A tyrosine lay exposed on one β-sheet face of the target, a fibronectin type III domain protein from Flavobacteriaceae, near a shallow patch of serine, threonine, glycine and isoleucine. A 65-residue minibinder was modelled against this face. All structures and binding effects described here were computed, and only experiments could confirm them.

Target sequence: MKKLFLLLTVFALTFQSCSSDDDNNNSDPIIEVCETPFGLSITEITDTSAVLNWGNSNDITEVKVEYGPAGFTPGNGTVIMTSQNSVSIDGLTPDTSYSFYVQALCSSTNISTESGVVLFSTVMAPSPFAGTWSGTYSGDDTGTWIMVISDSGTFVSGSSYSNNAMETILTISATINVDGSVTSVTENGSTSESQITGDDLEGTWENTAKGISGTLIGSRE

Starting binder: MLKLKLILKGENISIYKVTNPKDPKNKQYLFIPNEYEGKYTEAHKFTVDLDKEKSSIEKVLVEIE

The predicted pose of the binder on its target:
């Protein structure tokens, strides 16, 4: 039994107008509602940047985006004005929680409520050892080497060229420790122990089966 | 045509990075002899697939100028 709601709806659509009388609402324009943006999300998060996204059901409008460290007081954050449904932000601190909200500005006098606040966190900064390392080695054999360390600080891949063998040799594994020490093993059984200091690397290598050894040096690309 | 950037000068072999790889998801490096006879030299191409954390080496013939 829902008879009363239908009558109320029909009654709300009735218009009455007196000529030239501006205090009668029957001829007044219907004011459109400025709807609050919705579906806030974060994409492309890095250690220092993110893409903030939202939905907006209003016609072409400007949106106020405000963001800051998690728990910031509205009005005290960083404000961006845009007519788009996303914005890229940068200059964030790694491994830090942030929040944002949005508000539609349909006109100077027709503004939506603020959206809910959405939290996100930046990722940790890349490992201080990340990058492409290359150098030379010497001693009982000589040559060049290259090693790739991921942003997470782990061994990806490596190779060396042996002048004695006139061949390249793949690195099977390497361990990069938090103190910057590095150990490695190649497919021909050579091992190395080295130390990273800033952008420089130095250490020793040996192949016990061949009875040869030496030193190595390198740097980050 | 490969575009190369010198990244490590060795005594006999130098390492170059390929700056225009066919697959931009891969890092490619060439070990190229500093001295060689004629127009061509055998180089070793080291390819790193960062997504799969795998690499390979192949011998290639490189024409220098």
């Amino acid at each position: 039994m829902k008879k009363l709601f239908l009558l109320l709806t029909v009654f709300a659509l009735t218009f009455q107008s007196c000529s030239s009388d501006d205090d009668n609402n029957n001829s007044d324009p219907i004011i459109e509602v400025c709807e609050t943006p919705f579906g806030l999300s974060i994409t492309e998060i890095t250690d220092t940047s993110a893409v903030l996204n939202w939905g907006n059901s209003n016609d072409i409008t400007e949106v106020k985006v405000e963001y800051g460290p998690a728990g910031f007081t509205p009005g005290n954050g960083t404000v961006i004005m845009t007519s788009q449904n996303s914005v890229s932000i940068d200059g964030l601190t790694p491994d830090t929680s942030y929040s944002f909200y949005v508000q539609a500005l349909c006109s100077s006098t027709n503004i939506s409520t603020e959206s809910g606040v959405v939290l996100f966190s930046t990722v940790m900064a890349p490992s201080p050892f990340a990058g492409t390392w290359s150098g030379t080695y010497s001693g009982d054999d000589t040559g060049t080497w290259i090693m790739v360390i991921s942003d997470s600080g782990t061994f990806v891949s490596g190779s060396s060229y042996s002048n004695n063998a006139m061949e390249t040799i793949l690195t099977i594994s390497a361990t990069i420790n938090v103190d910057g020490s590095v150990t490695s093993v190649t497919e021909n059984g050579s091992t190395s122990e080295s130390q990273i200091t800033g952008d420089d690397l130095e250490g020793t290598w040996e192949n016990t089966a061949k009875g040869i050894s030496g030193t190595l040096i390198g740097s980050r690309e | 045509m490969l575009k190369l950037k010198l990244i490590l000068k060795g005594e006999n072999i130098s390492i170059y990075k390929v700056t225009n790889p066919k697959d931009p998801k891969n890092k490619q490096y060439l070990f190229i002899p500093n001295e060689y006879e004629g127009k061509y030299t055998e180089a070793h191409k080291f390819t790193v697939d960062l997504d799969k954390e795998k690499s390979s080496i192949e011998k290639v013939l490189v024409e220098i100028e």

Each variant was compared with the parent sequence, meaning the best design up to that point. The first change was Ile57→Leu, in the binder's fifth strand, where isoleucine rested against target Thr168 and Leu170. Predicted binding was unchanged, and isoleucine stayed. Leucine reached the same residues, as might be expected of an isomer, and an added contact between binder Val48 and target Val148 made no evident difference.

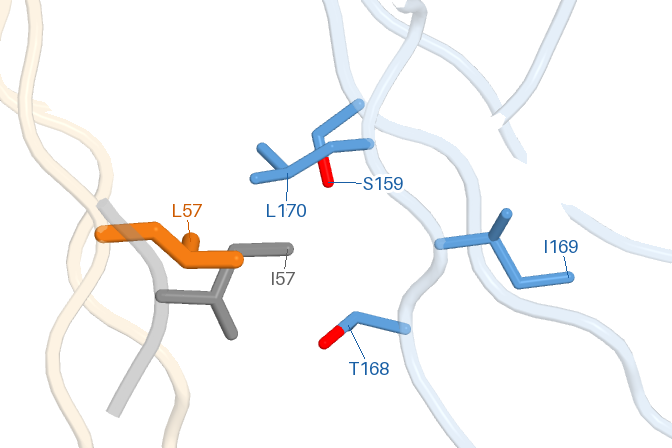
Ile57→Leu near target Thr168 and Leu170, with the old side chain gray, the new one orange and target residues blue. Dashes in these pictures mark polar contacts in a single prediction; the text goes by what most predictions agree on, which may be fewer bonds.

Phe46→His altered a fourth-strand ring that covered target Ile146, Ser157, Gly158, Ser159 and Leu170. The variant underperformed in silico and was dropped. It could not be placed reliably on the target, perhaps because a smaller, more polar ring was a poor cover for the isoleucine and the flat backbone around the glycine.

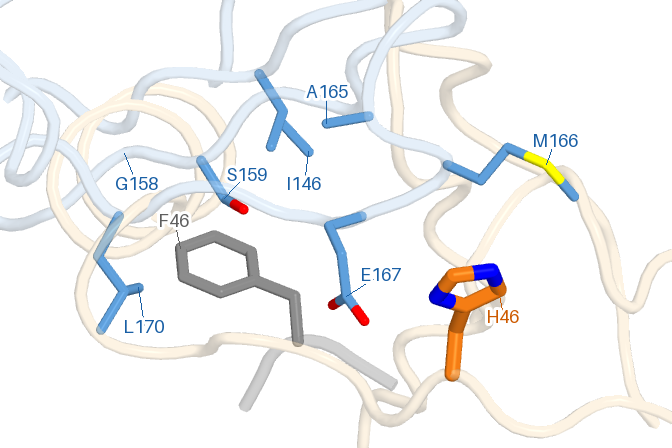
Phe46→His laid onto the parent's pose, near target Ile146, Gly158, Ser159 and Leu170.

In a binder loop, Asn12→Asp replaced a side chain that only grazed target Asn163. This was predicted to be beneficial, and the variant became the parent sequence. Aspartate formed a hydrogen bond to Asn163, while binder Leu50 gained contact with target Val156. A carboxylate is a good acceptor for an amide donor, which may have helped.

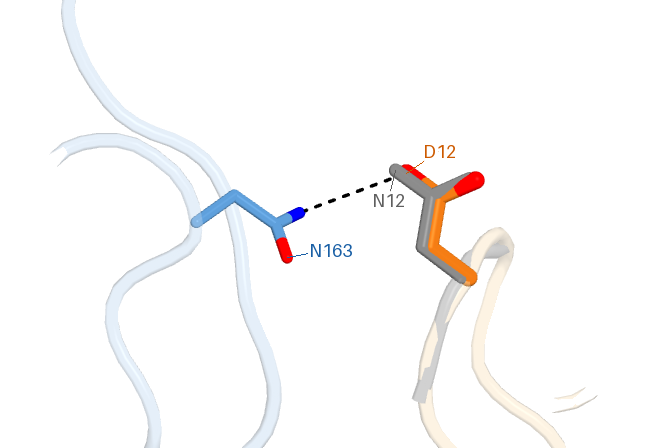
Asn12→Asp beside target Asn163.

His44→Phe came next, in the fourth strand, where histidine lay against target Tyr161, Glu167 and Thr168 and hydrogen-bonded to the threonine. Predicted binding improved, and the change was kept. Phenylalanine had the same neighbours without the hydrogen bond. Elsewhere, binder Asp12 settled against Asn163, while binder Phe31 and Phe46 lost touch with target Thr168 and Leu170, respectively. A nonpolar ring beside Tyr161 was apparently worth more than the polar contact.

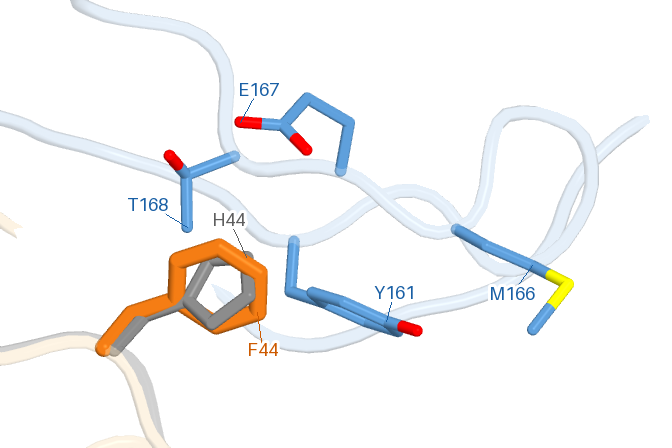
His44→Phe among target Tyr161, Glu167 and Thr168.

Leu8→Val/Tyr29→Phe changed a first-strand leucine lying over target Ser134, Gly135 and Thr144, and a third-strand tyrosine that touched target Thr132 and Ile146, hydrogen-bonding to the former. The pair outperformed the parent sequence in silico and was carried forward. Both new residues preserved the packing, the hydrogen bond disappeared, and binder Ile15 gained target Trp145 as binder Ile13 lost Thr144. Trimming the side chains may have let the sheets fit better, though neither change could be credited alone.

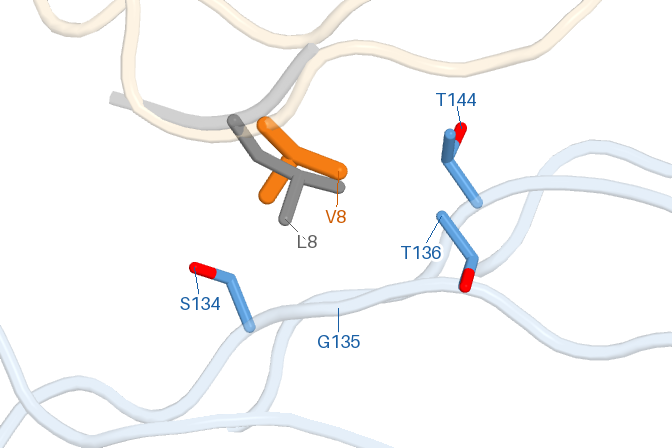
Leu8→Val over target Ser134, Gly135 and Thr144.

Pro21→Val fell in a binder loop with no consistent target contact. It was predicted to be neutral and was not adopted. Valine also stayed clear of the target, which probably explained the indifference.

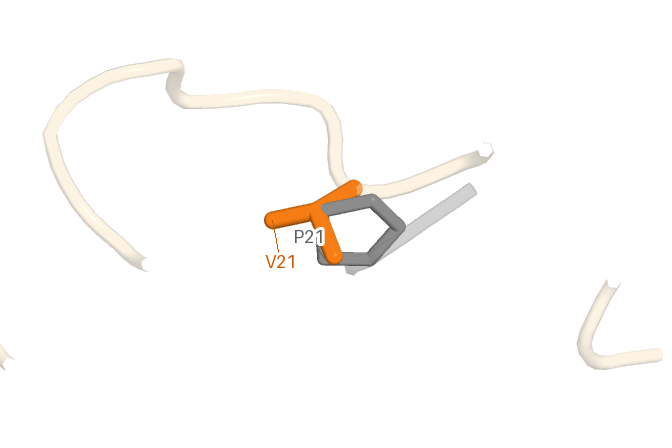
Pro21→Val, with no target residue near enough to draw.

In Phe44→Tyr/Phe46→Lys/Lys59→Glu, the first ring had touched target Tyr161 and Thr168, the second had covered Ile146 and Ser157 through Ser159, and the fifth-strand lysine by then had no regular partner. Predicted binding was greatly reduced, so the parent sequence stood. No dependable bound arrangement emerged. Putting a charge over Ile146 was a plausible cause, consistent with the histidine result at position 46, but the changes were not separated.

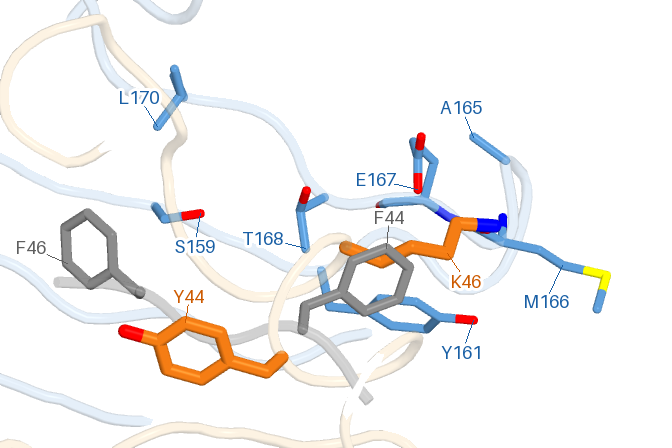
Phe44→Tyr/Phe46→Lys laid onto the parent's pose, near target Ser159, Tyr161, Thr168 and Leu170.

Val8→Arg replaced the compact binder side chain over target Ser134, Gly135 and Thr144. It was predicted to weaken binding and was discarded. Arginine hydrogen-bonded to target Ser134, including its backbone, and to Ser219, while its packing shifted from Thr144 to Thr136. Those bonds presumably did not repay the cost of desolvating and ordering a long, charged side chain.

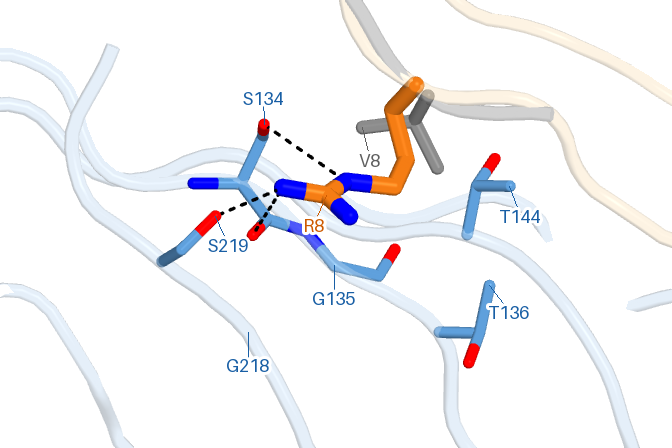
Val8→Arg near target Ser134, Thr136, Thr144 and Ser219.

Asp12→Asn restored the original loop residue where aspartate had been touching and hydrogen-bonding to target Asn163. Predicted binding was unchanged, and aspartate remained. Asparagine now made the same contacts, so the charge seemed unnecessary in this background, and the contacts did not fully explain the earlier gain.

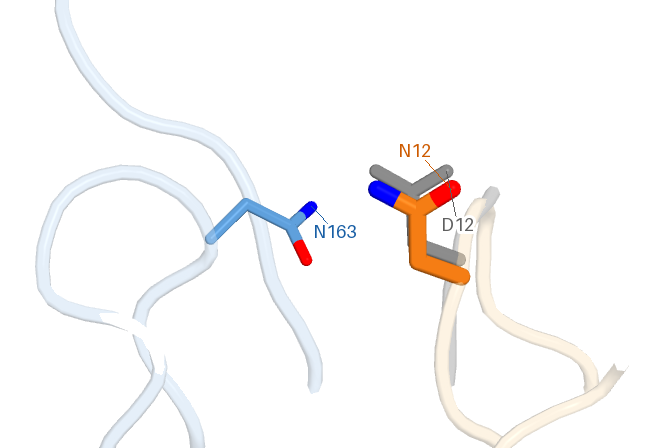
Asp12→Asn beside target Asn163.

Ile7→Leu/Pro21→Val/Phe46→Trp involved a first-strand residue that skimmed target Ser134, Ile146 and Glu221, the loop proline outside the interface, and the ring over Ile146 and Ser157 through Ser159. Together they were predicted to stabilize the complex, and all entered the parent sequence. Tryptophan extended the ring's reach to target Val148, Leu7 leaned on Glu221, and binder Lys5 formed a salt bridge with that glutamate. Binder Val48 and Ile57 gave up target Val148 and Leu170, respectively. Since Pro21→Val alone had been neutral, the other changes were the likelier contributors.

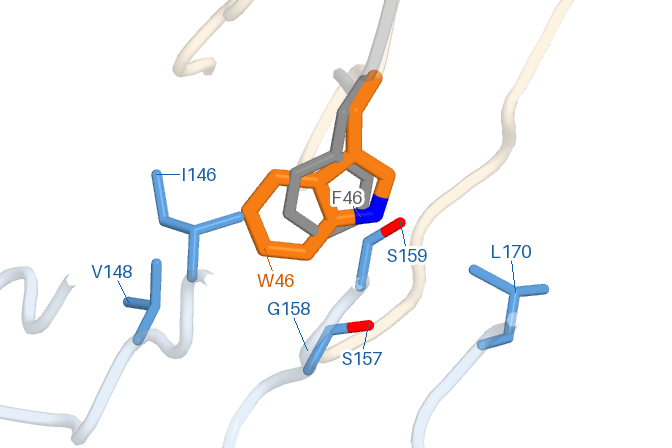
Phe46→Trp over target Ile146, Val148 and Ser157 through Ser159.

Val8→Ile/Phe44→Tyr slightly enlarged both the valine over target Ser134, Gly135 and Thr144 and the ring against Tyr161 and Thr168. The combination was predicted to be neutral and was left aside. Isoleucine additionally reached target Thr136, and tyrosine kept the ring's partners. This tolerance of tyrosine suggested that Lys46 or Glu59 had caused the large loss in the earlier variant containing it.

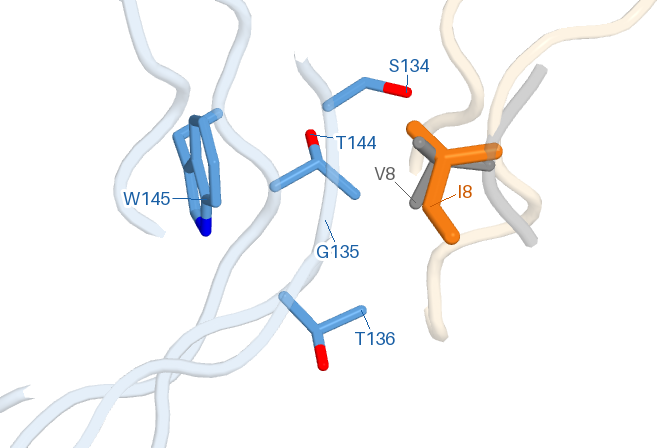
Val8→Ile near target Ser134, Gly135, Thr136 and Thr144.

Glu11→Asn/Lys17→Phe/Lys27→Arg changed a loop glutamate hydrogen-bonded to target Thr142, a second-strand lysine salt-bridged to Glu221, and a third-strand lysine at the fringe of Thr132 and Val148. The variant underperformed badly in silico and was rejected. The binder shifted, with Asn11 making a backbone hydrogen bond to target Glu62, Arg27 bonding to target Asn76 and the Gly75 backbone, and Phe17 finding no lasting partner. Losing the polar links to Thr142 and Glu221 may have removed what held the binder in register.

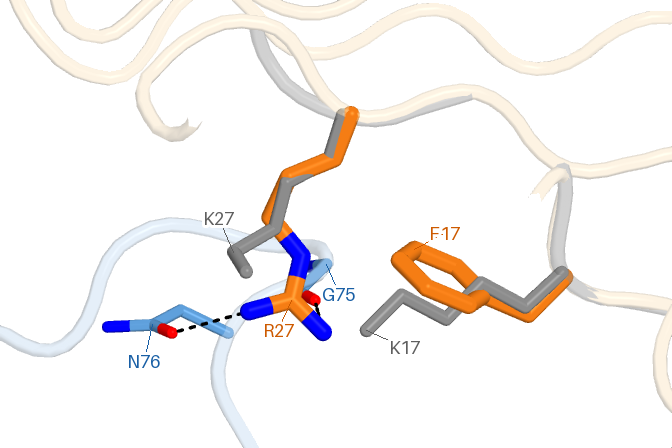
Lys17→Phe/Lys27→Arg, with the old binder laid onto the new pose and target Gly75 and Asn76 drawn.

Phe44→Asp/Val48→Ile/Asp49→Phe lay wholly in the fourth strand, replacing the ring against target Tyr161 and Thr168 and two residues that brushed target Val156. It was predicted to be strongly deleterious and went no further. The binder had no well-defined placement. Exchanging an aromatic ring for a short carboxylate beside Tyr161 was the leading suspect, although the other changes could have contributed.

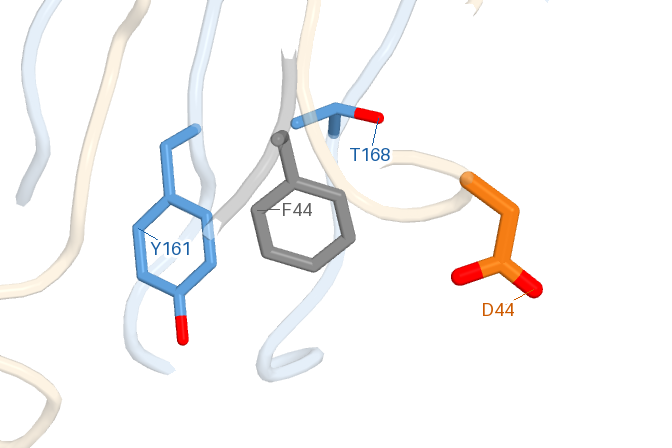
Phe44→Asp laid onto the parent's pose, beside target Tyr161 and Thr168.

Trp46→Pro substituted the binder's indole spanning target Ile146, Val148 and Ser157 through Ser159. Predicted binding was sharply reduced, and tryptophan was retained. No convincing complex was obtained. Proline offers little surface and lacks the backbone NH used in strand pairing, so it probably both uncovered the patch and disturbed the binder's sheet.

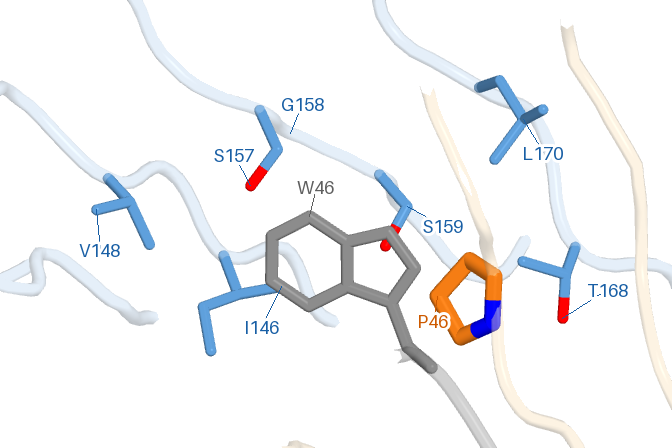
Trp46→Pro at target Ile146, Val148 and Ser157 through Ser159.

Leu50→Arg changed a binder loop residue in only glancing contact with target Val148 and Val156. It was predicted to destabilize the complex severely, so leucine stayed. Arginine formed a salt bridge with target Asp151, and the contacts alone did not explain the loss. Leucine may have supported the loop or sheltered the edge of the nonpolar patch.

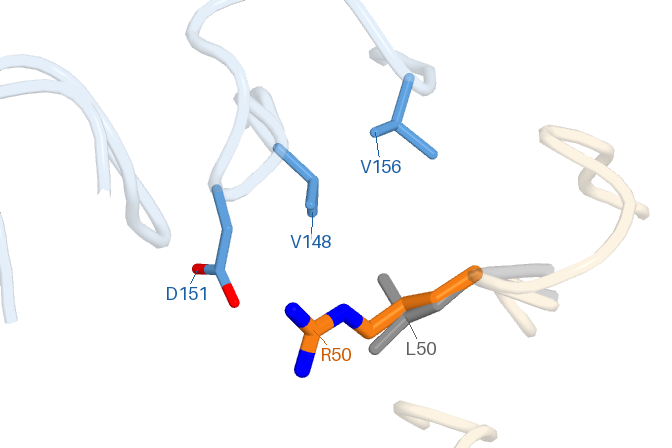
Leu50→Arg near target Val148, Asp151 and Val156.

Lys27→Leu/Trp46→Phe replaced the lysine bordering target Thr132 and Val148, along with the indole over Ile146, Val148 and Ser157 through Ser159. Predicted binding was unchanged, and the parent sequence was kept. Phenylalanine no longer reached Val148, but Leu27 now did. Either leucine compensated for the smaller ring or tryptophan had offered little advantage to begin with.

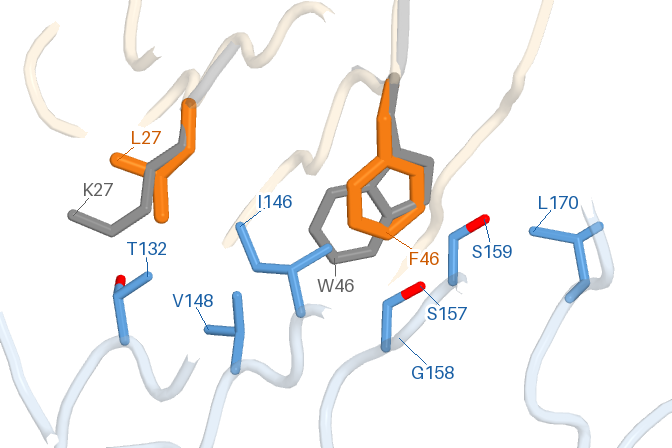
Lys27→Leu/Trp46→Phe near target Thr132, Ile146, Val148 and Gly158.

The best design overall therefore carried Ile7→Leu/Leu8→Val/Asn12→Asp/Pro21→Val/Tyr29→Phe/His44→Phe/Phe46→Trp. It far outperformed the starting binder in silico, and its interface was predicted with confidence.

Final binder: MLKLKLLVKGEDISIYKVTNVKDPKNKQFLFIPNEYEGKYTEAFKWTVDLDKEKSSIEKVLVEIE

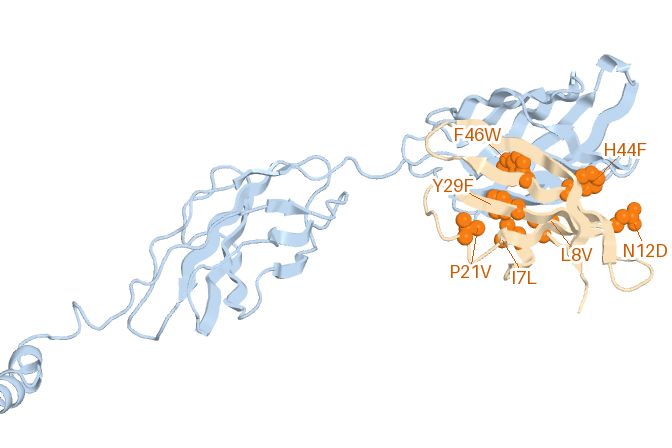
The whole final complex, with the target pale blue, the binder pale orange and side chains that differ from the start as orange spheres.

For this target, the predictions favored a largely nonpolar binder sheet with polar contacts at its rim. Binder position 46 called for a large hydrophobic ring, tryptophan or phenylalanine, over target Ile146 and Ser157 through Ser159. Position 44 suited phenylalanine, and apparently tyrosine, beside target Tyr161, while position 8 suited valine or isoleucine over target Gly135. Binder Ile13, Ile15, Phe29 and Phe31 completed the modelled core. Around it, binder Lys5 and Lys17 paired with target Glu221, Glu11 bonded to target Thr142, and either aspartate or asparagine at position 12 met target Asn163.

The predictions disfavored histidine or proline at binder position 46 and arginine at 8 or 50, even when arginine made new polar bonds. They also went against combinations that put a charge at 44 or 46 or removed Glu11 and Lys17 together.